Designing a minibinder against an RNase III domain-containing protein

The chemical problem at this site was how to cover a hydrophobic surface with charged groups in and around it. The target, an RNase III domain-containing protein from Hypocreomycetidae, presented helices on which leucine, isoleucine and valine lay among both basic and acidic side chains.

The target sequence: MNSLQADQRMSDAEEILGYDFKNPRWLWEALQAAGSPVTRVGTRNLREGNKQLAGLGDRIISVVIVTMSVEDNISIGNTNARIQMCANNERLARLCDTVGLTRCIVRNPSQQGMVSQRTKADTLEAVIGAVFKDGGLDAAEEVIEHLGIIDLLCALLGLPPESLAWPLRSDIPPGVV

The starting binder, 63 residues long: MTIRERIIAMLEYVEDEAKGNIERIKKGEMSGDDILQFLLYLKDDLEILEWLVEMLKEEEARQ

This is the structural model for those sequences.
């Protein structure tokens, strides 16, 4: 991949996320699928592409849903069900396609055919992790909302499609589903 | 939700997950790789909690 193609992927991804990175290395790392020829970004070694950022992004999405669930006095068991509803690999992969992020993913040049469900889900999570590393939890929450990751939960709770500003709105009735 | 309440909610979620994984370890249901993955999640959770605590300290400094 030449540098013009890399710049185009980076610019496209920032536009999709609605977030401008202060340190673009975080976004570049997040776009690396497992097997990517990119094995180092800045001082970070990438042995499995974006897997570390994907793990972080997964936990951030869970935290956002946990926070929303506590505001509504929802039990821990129901909170885990909400996490699965919003953030299972199949749904995250569909969102990756829907928002247009799939074309930004950097793979091994020898790979052909469709990007796997796992790679799409990991990349969507990894860009959330990257936003957190660059801009903190508030920025990550805004991007989570922007990408539609929690749209199903917001609909269940009657929340507007506005940004999830810190803290969550206090006027949402308890127990609204 | 206050920053303190958000820290508590996250800690309770982490505690519940850890309790479940302890039971799975006792039953022999987690491989070494499964346990490592859980520990990596805890590391990520700690990073998020540290961010929340830094925000709390900043809030306190402004009051």
């Amino acid at each position: 991949m030449n540098s013009l193609q890399a710049d185009q992927r980076m610019s496209d991804a920032e536009e999709i996320l609605g977030y401008d990175f202060k340190n673009p290395r975080w976004l570049w790392e997040a776009l690396q699928a497992a097997g990517s020829p990119v094995t180092r970004v800045g001082t970070r070694n990438l042995r499995e592409g974006n897997k570390q950022l994907a793990g972080l992004g997964d936990r951030i999405i869970s935290v956002v849903i946990v926070t929303m669930s506590v505001e509504d006095n929802i039990s821990i068991g129901n909170t885990n069900a909400r996490i699965q509803m919003c953030a299972n690999n199949e749904r995250l992969a569909r969102l990756c396609d829907t928002v247009g992020l799939t074309r930004c993913i950097v793979r091994n040049p020898s790979q052909q055919g469709m990007v796997s469900q796992r790679t799409k889900a990991d990349t969507l999570e990894a860009v959330i992790g990257a936003v957190f590393k660059d801009g903190g939890l508030d920025a990550a929450e805004e991007v989570i909302e922007h990408l539609g990751i929690i749209d199903l939960l917001c609909a269940l709770l009657g929340l507007p499609p506005e940004s999830l500003a810190w803290p969550l709105r206090s006027d949402i009735p308890p127990g609204v589903v | 939700m206050t920053i303190r309440e958000r820290i508590i909610a996250m800690l309770e979620y982490v505690e519940d997950e850890a309790k479940g994984n302890i039971e799975r370890i006792k039953k022999g249901e987690m491989s070494g790789d499964d346990i490592l993955q859980f520990l990596l999640y805890l590391k990520d959770d700690l990073e998020i909690l540290e961010w929340l605590v830094e925000m709390l300290k900043e809030e306190e400094a402004r009051q």

The binder met the site with two helices. Each mutant was built on the best design so far, the incumbent, and compared with it. Every structure and binding verdict here came from computation, with no experiment behind it.

1. The first mutation was E47R, on binder helix 2, where the glutamate lay against target F132 and formed a salt bridge with target K133. The predicted summary for E47R: a large setback. The mutant could not be placed reliably on the target. Reversing the charge probably turned attraction to the lysine into repulsion.

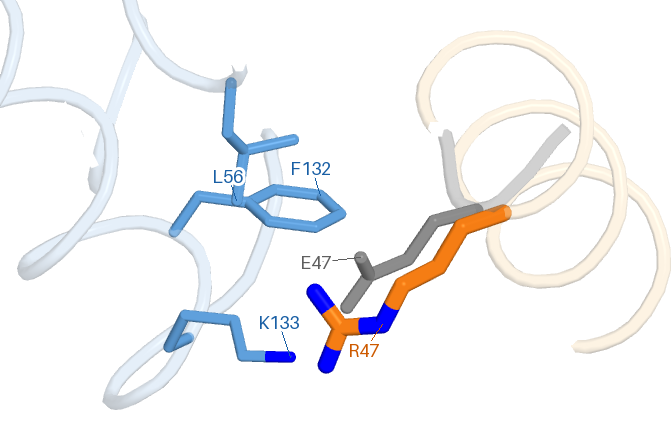
E47R overlaid on the incumbent's pose, with the old side chain gray, the new one orange, and target L56, F132 and K133 blue. Dashes in these pictures mark polar contacts in a single prediction; a bond that most other predictions lack is treated as absent in the text.

2. E47W replaced the same glutamate, the partner of target K133, with a large aromatic ring. So, this mutant versus the incumbent: it was predicted to bind far more weakly. Again no dependable pose emerged. With both a cation and a neutral ring faring badly, the missing salt bridge was the likely common cause.

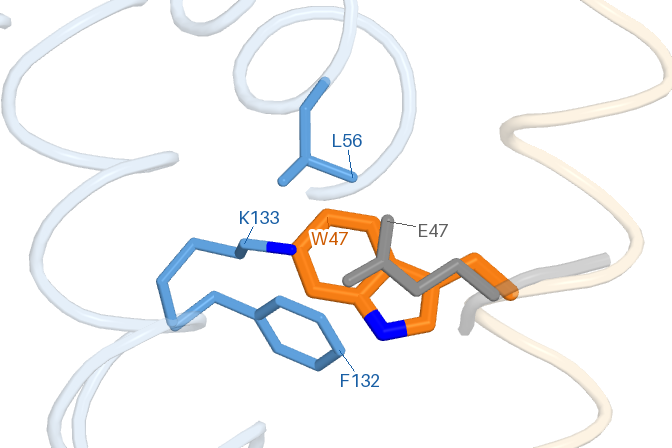
E47W overlaid on the incumbent's pose, beside target L56, F132 and K133.

3. I48F changed a helix 2 isoleucine nestled among target L56, R59, I60 and V63. Computed against the incumbent, the outcome was strongly negative for binding. The binder's placement became uncertain. Phenylalanine preserved hydrophobicity, but its rigid ring may have been too bulky for that space.

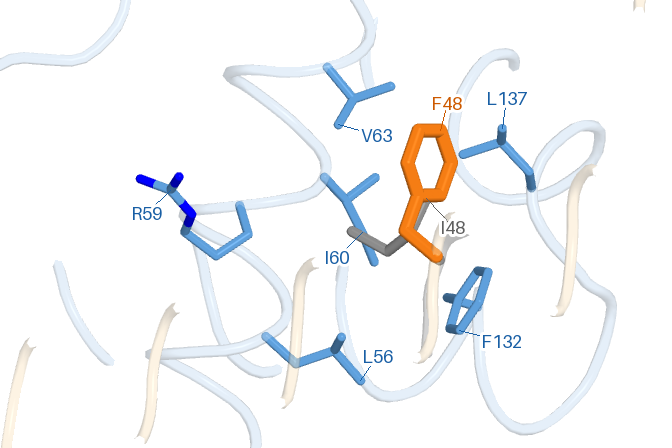
I48F overlaid on the incumbent's pose, among target L56, R59, I60, V63, F132 and L137.

4. On helix 1, M10I replaced a methionine that rested on target V63. In summary, the prediction was a large improvement, and M10I was carried forward. The isoleucine touched the same valine, while binder I48 lost contact with target L56, so the contacts did not explain the gain. Possibly a shorter, branched side chain sacrificed less freedom on binding than flexible methionine.

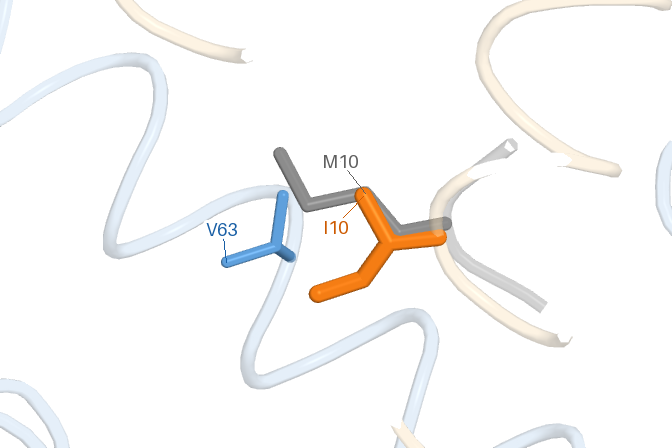
M10I beside target V63.

5. Y41N exchanged a helix 2 tyrosine, which leaned on target R59, for a small amide. Set against the incumbent, this mutant was predicted to bind more tightly, and Y41N was kept alongside M10I. The asparagine still touched that arginine, and a backbone hydrogen bond appeared far away, between binder M1 and target E71. The ring seemed dispensable, though the local contacts offered no clear reason for the gain.

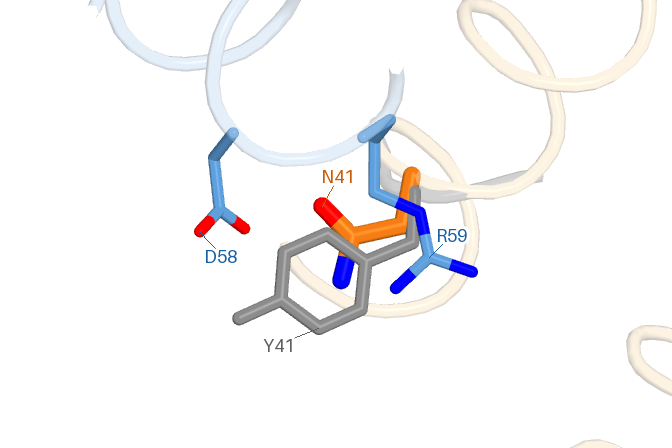
Y41N near target D58 and R59.

6. R6H altered the helix 1 arginine that formed salt bridges with target D138 and E141. The computed effect on binding, relative to the incumbent, was strongly negative. No trustworthy arrangement of the complex resulted. Histidine, shorter and mostly uncharged at neutral pH, was presumably a poor partner for two carboxylates.

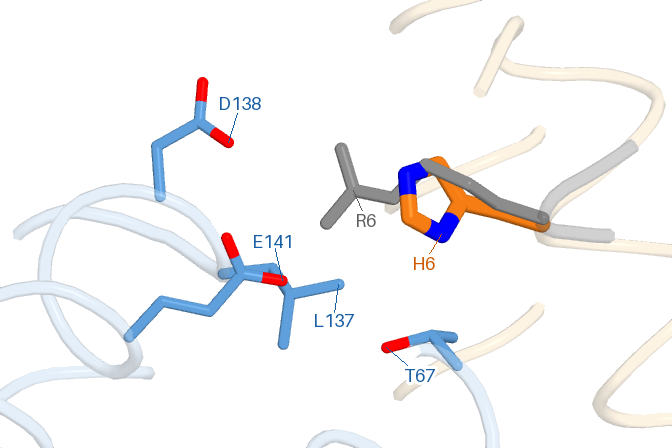
R6H with target T67, L137, D138 and E141.

7. A9Y put a tyrosine on helix 1 where an alanine methyl group had met target V70. The predicted verdict on A9Y: a major setback. The model settled on no reliable binding position. An alanine contact often marks a close approach between helices, and the ring probably lacked room.

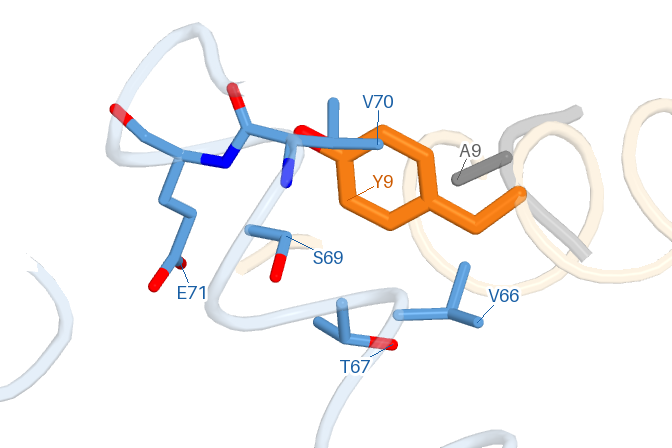
A9Y superimposed on the incumbent's pose, near target V66, T67, V70 and E71.

8. W51K replaced the helix 2 tryptophan that spread across target F132, G136, L137 and D138. So, lysine versus the incumbent's tryptophan: much weaker predicted binding. The lysine reached only target F132 and G136. Its thin, flexible chain apparently could not cover the patch as the broad indole ring had.

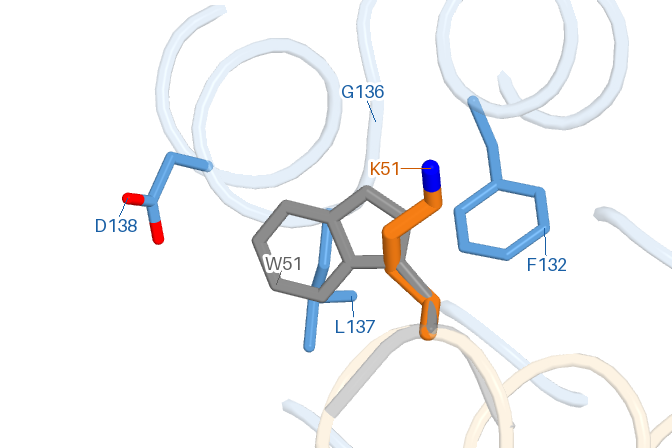
W51K against target F132, G136, L137 and D138.

9. A9S added just a hydroxyl to the binder alanine facing target V70. Computed against the incumbent, it came out sharply negative for binding, and its pose was uncertain. Burying a polar group against valine may have been costly. Together with the tyrosine result, this suggested a position suited to something both small and nonpolar.

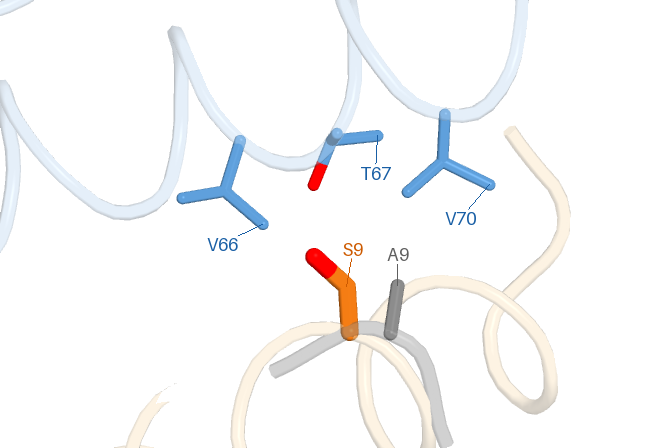
A9S superimposed on the incumbent's pose, near target V66, T67 and V70.

10. W51R put arginine in place of the binder tryptophan covering target F132 and G136 through D138. The summary for W51R: a large predicted setback. Arginine touched target F132 and G136 and hydrogen-bonded to the F132 backbone but, like lysine, let go of L137 and D138. The new bond seemingly could not repay the lost packing.

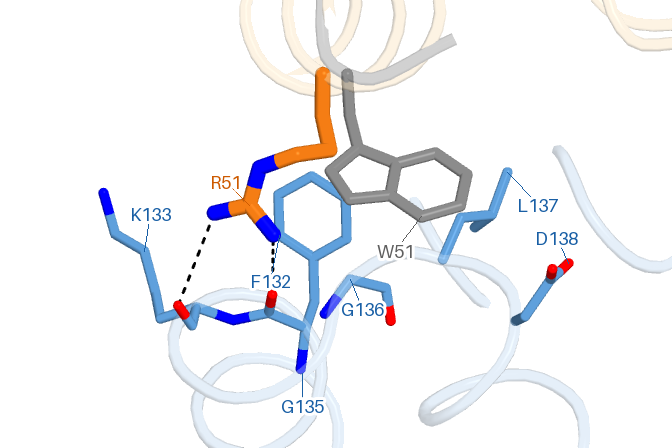
W51R with target F132, K133, G136, L137 and D138.

11. D44N neutralized a helix 2 aspartate that sat against target L56 and R59 and hydrogen-bonded to the L56 backbone. Compared with the incumbent, the mutant was expected to bind more tightly, and D44N joined M10I and Y41N. The asparagine kept both neighbors but bonded to the backbone of target G55 instead, while binder Y13 gained contacts with target I76 and N80. An amide can donate hydrogen bonds and is cheaper to bury than a carboxylate, and either property might have helped.

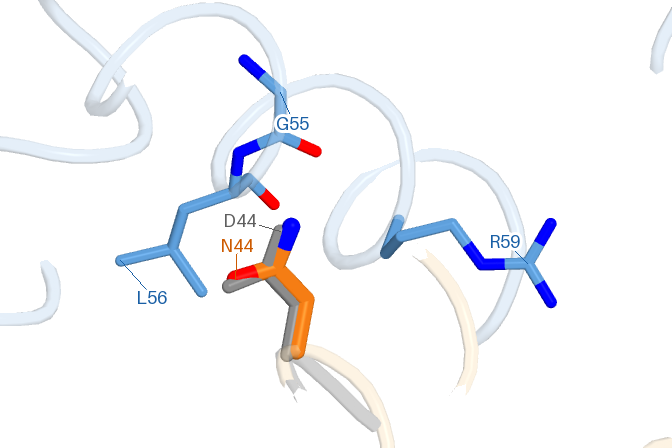
D44N beside target G55, L56 and R59.

12. N44I then swapped that asparagine, bonded to the backbone of target G55, for a branched hydrocarbon. The computed outcome against the incumbent was heavily negative for binding. Isoleucine still touched target L56 and R59, but the hydrogen bond was gone. Binder Y13 also lost target N80, and binder I48 lost target R59. Since aspartate and asparagine had both bonded to the target backbone, that polar anchor probably mattered.

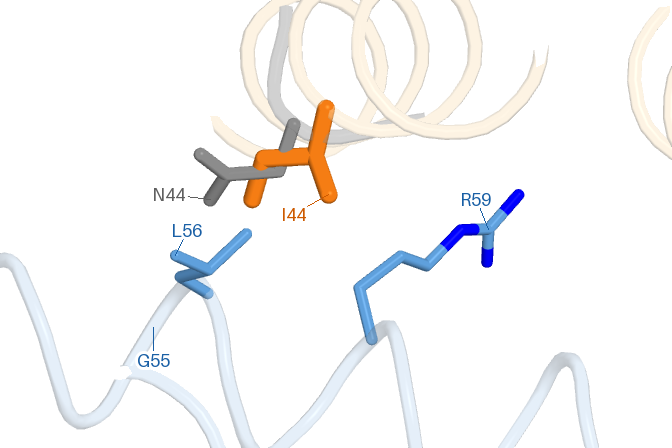
N44I beside target G55, L56 and R59.

13. Y13F removed the hydroxyl from a helix 1 tyrosine that contacted target V66, I76, N80 and I83 and hydrogen-bonded to N80. In summary, Y13F was predicted to be about neutral, and the incumbent stayed. Phenylalanine lay against target S62, V66 and I83, without the hydrogen bond. The ring's packing therefore seemed to matter more than the hydroxyl.

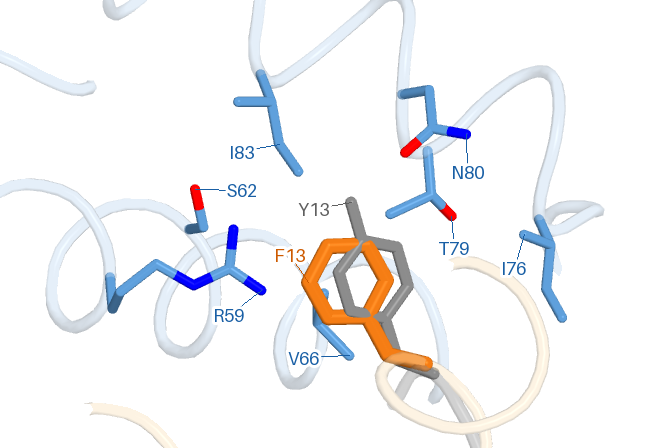
Y13F among target S62, V66, I76, N80 and I83.

14. W51K came up again, now in the incumbent carrying D44N, where the tryptophan covered target F132, G136 and L137. So, mutant versus incumbent: weaker binding was predicted. Lysine retained only target F132. The penalty was milder than in the earlier background, but lost hydrophobic coverage remained the likely cause.

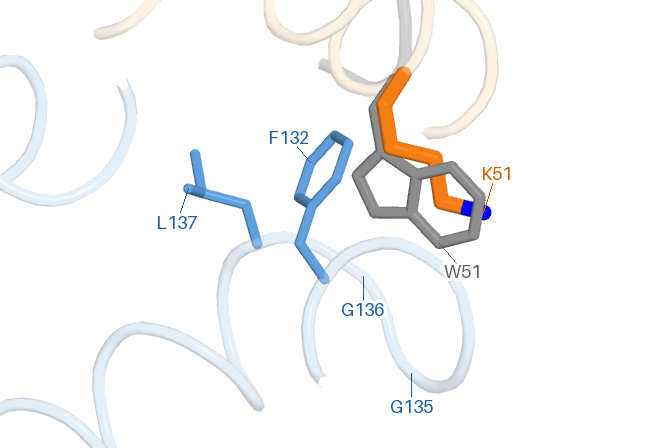
W51K with target F132, G135, G136 and L137.

15. N41R replaced the binder asparagine that rested against target R59. Computed against the incumbent, the result was negative for binding. The new arginine still touched that residue, bringing two positive charges close together. Repulsion, which neither tyrosine nor asparagine would have faced, was a plausible explanation.

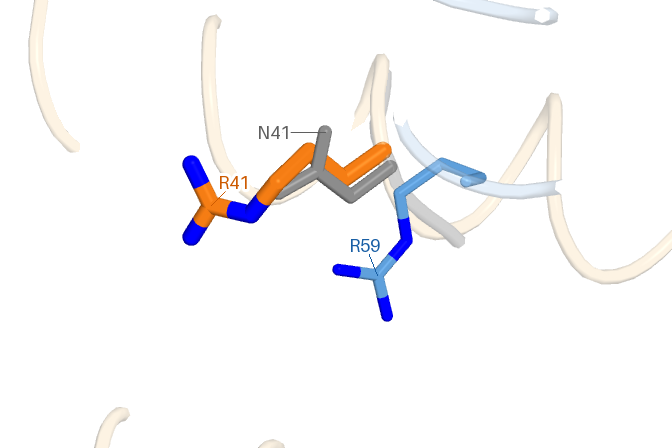
N41R next to target R59.

16. R6H was also repeated with D44N present, replacing the binder arginine paired with target D138 and E141. The predicted summary this time: a setback. Histidine touched and hydrogen-bonded to target T67, but both salt bridges disappeared, and binder Y13 lost target I76 and N80. A neutral hydrogen bond was apparently a poor trade for the charge pairs.

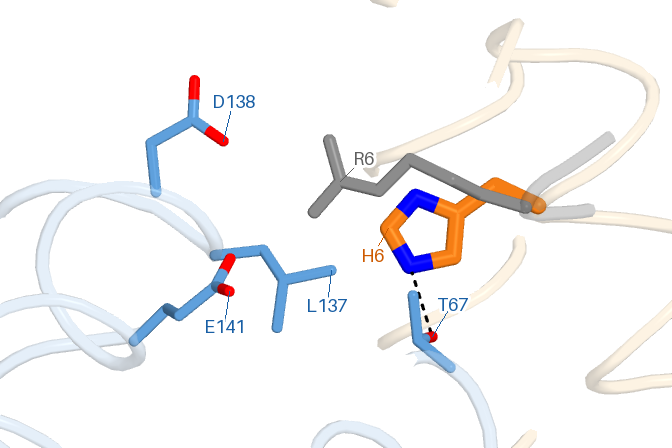
R6H near target T67, L137, D138 and E141.

17. I48L moved the branch point of the binder isoleucine now surrounded by target R59, I60, V63, F132 and L137. Against the incumbent, this mutant was modelled as binding far more weakly. Leucine kept all those neighbors except L137, and binder Y13 lost target N80. With phenylalanine also disfavored earlier, the pocket appeared to select for shape as well as hydrophobicity.

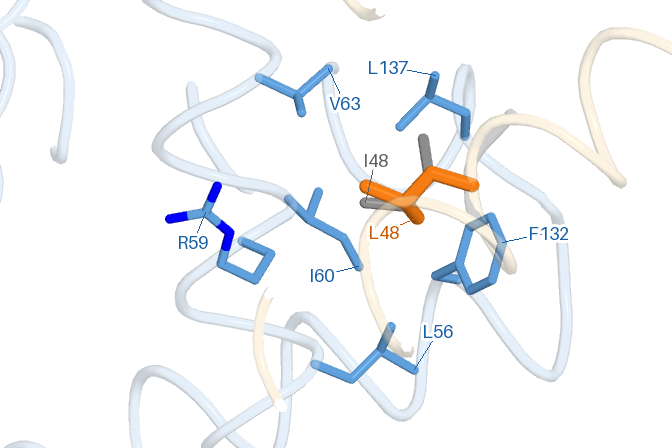
I48L among target L56, R59, I60, V63, F132 and L137.

18. D45K reversed the charge of a helix 2 aspartate that formed a salt bridge with target R59. The computed comparison with the incumbent was strongly negative for binding. No convincing pose was found. As with arginine at binder position 41, a cation near that target arginine was probably repelled, and here it also replaced an attractive partner.

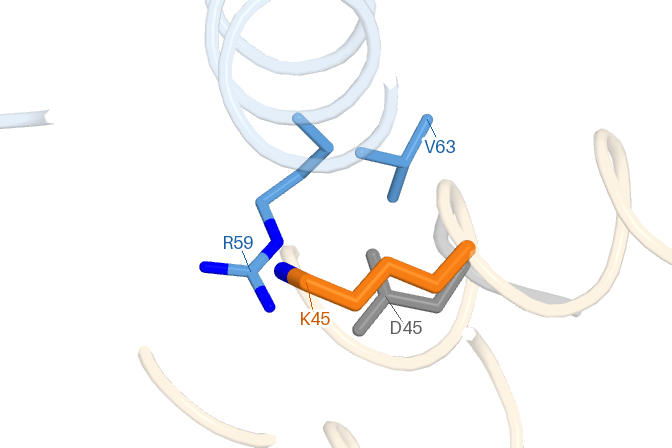
D45K overlaid on the incumbent's pose, near target R59 and V63.

19. M55R changed a helix 2 methionine that made no lasting contact with the target. The summary for M55R: essentially no change in predicted binding, so the incumbent stayed. Arginine found no consistent partner either, which suggested that this position lay outside the working interface.

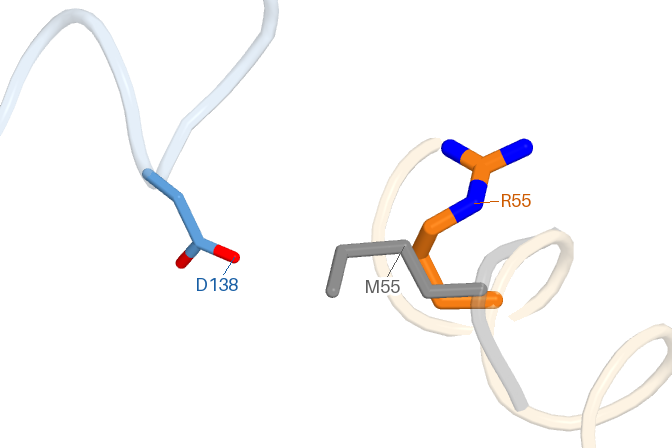
M55R with target D138.

The best design of the series carried M10I, Y41N and D44N. Its predicted binding was far better than that of the start, and its interface was modelled with confidence.

Its sequence: MTIRERIIAILEYVEDEAKGNIERIKKGEMSGDDILQFLLNLKNDLEILEWLVEMLKEEEARQ

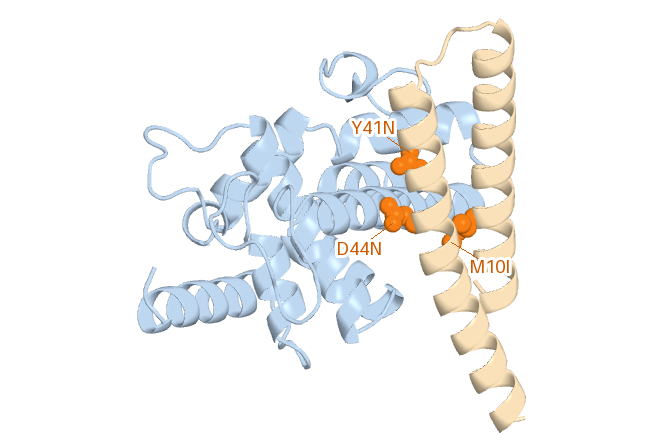
The whole final complex, with the target pale blue, the binder pale orange and the side chains changed by M10I, Y41N and D44N as orange spheres.

What, then, did this target want from a binder? The predictions favored a closely fitted hydrophobic center: binder I48 among target I60, V63, F132 and L137, binder I10 on target V63, and the broad ring of binder W51 over target F132, G136 and L137. Binder position 9 was best left as alanine against target V70, while position 13 accepted either tyrosine or phenylalanine.

Around that center, they favored complementary charges, pairing binder R6 with target D138 and E141, binder D45 with target R59, and binder E47 with target K133. Small neutral amides did best at binder positions 41 and 44, the latter hydrogen-bonding to the target backbone. The changes to avoid, by these predictions, were breaking those salt bridges or that backbone bond, placing cations beside target R59 or K133, adding bulk or polarity at binder A9, reshaping binder I48, and trading binder W51 for a long, basic side chain.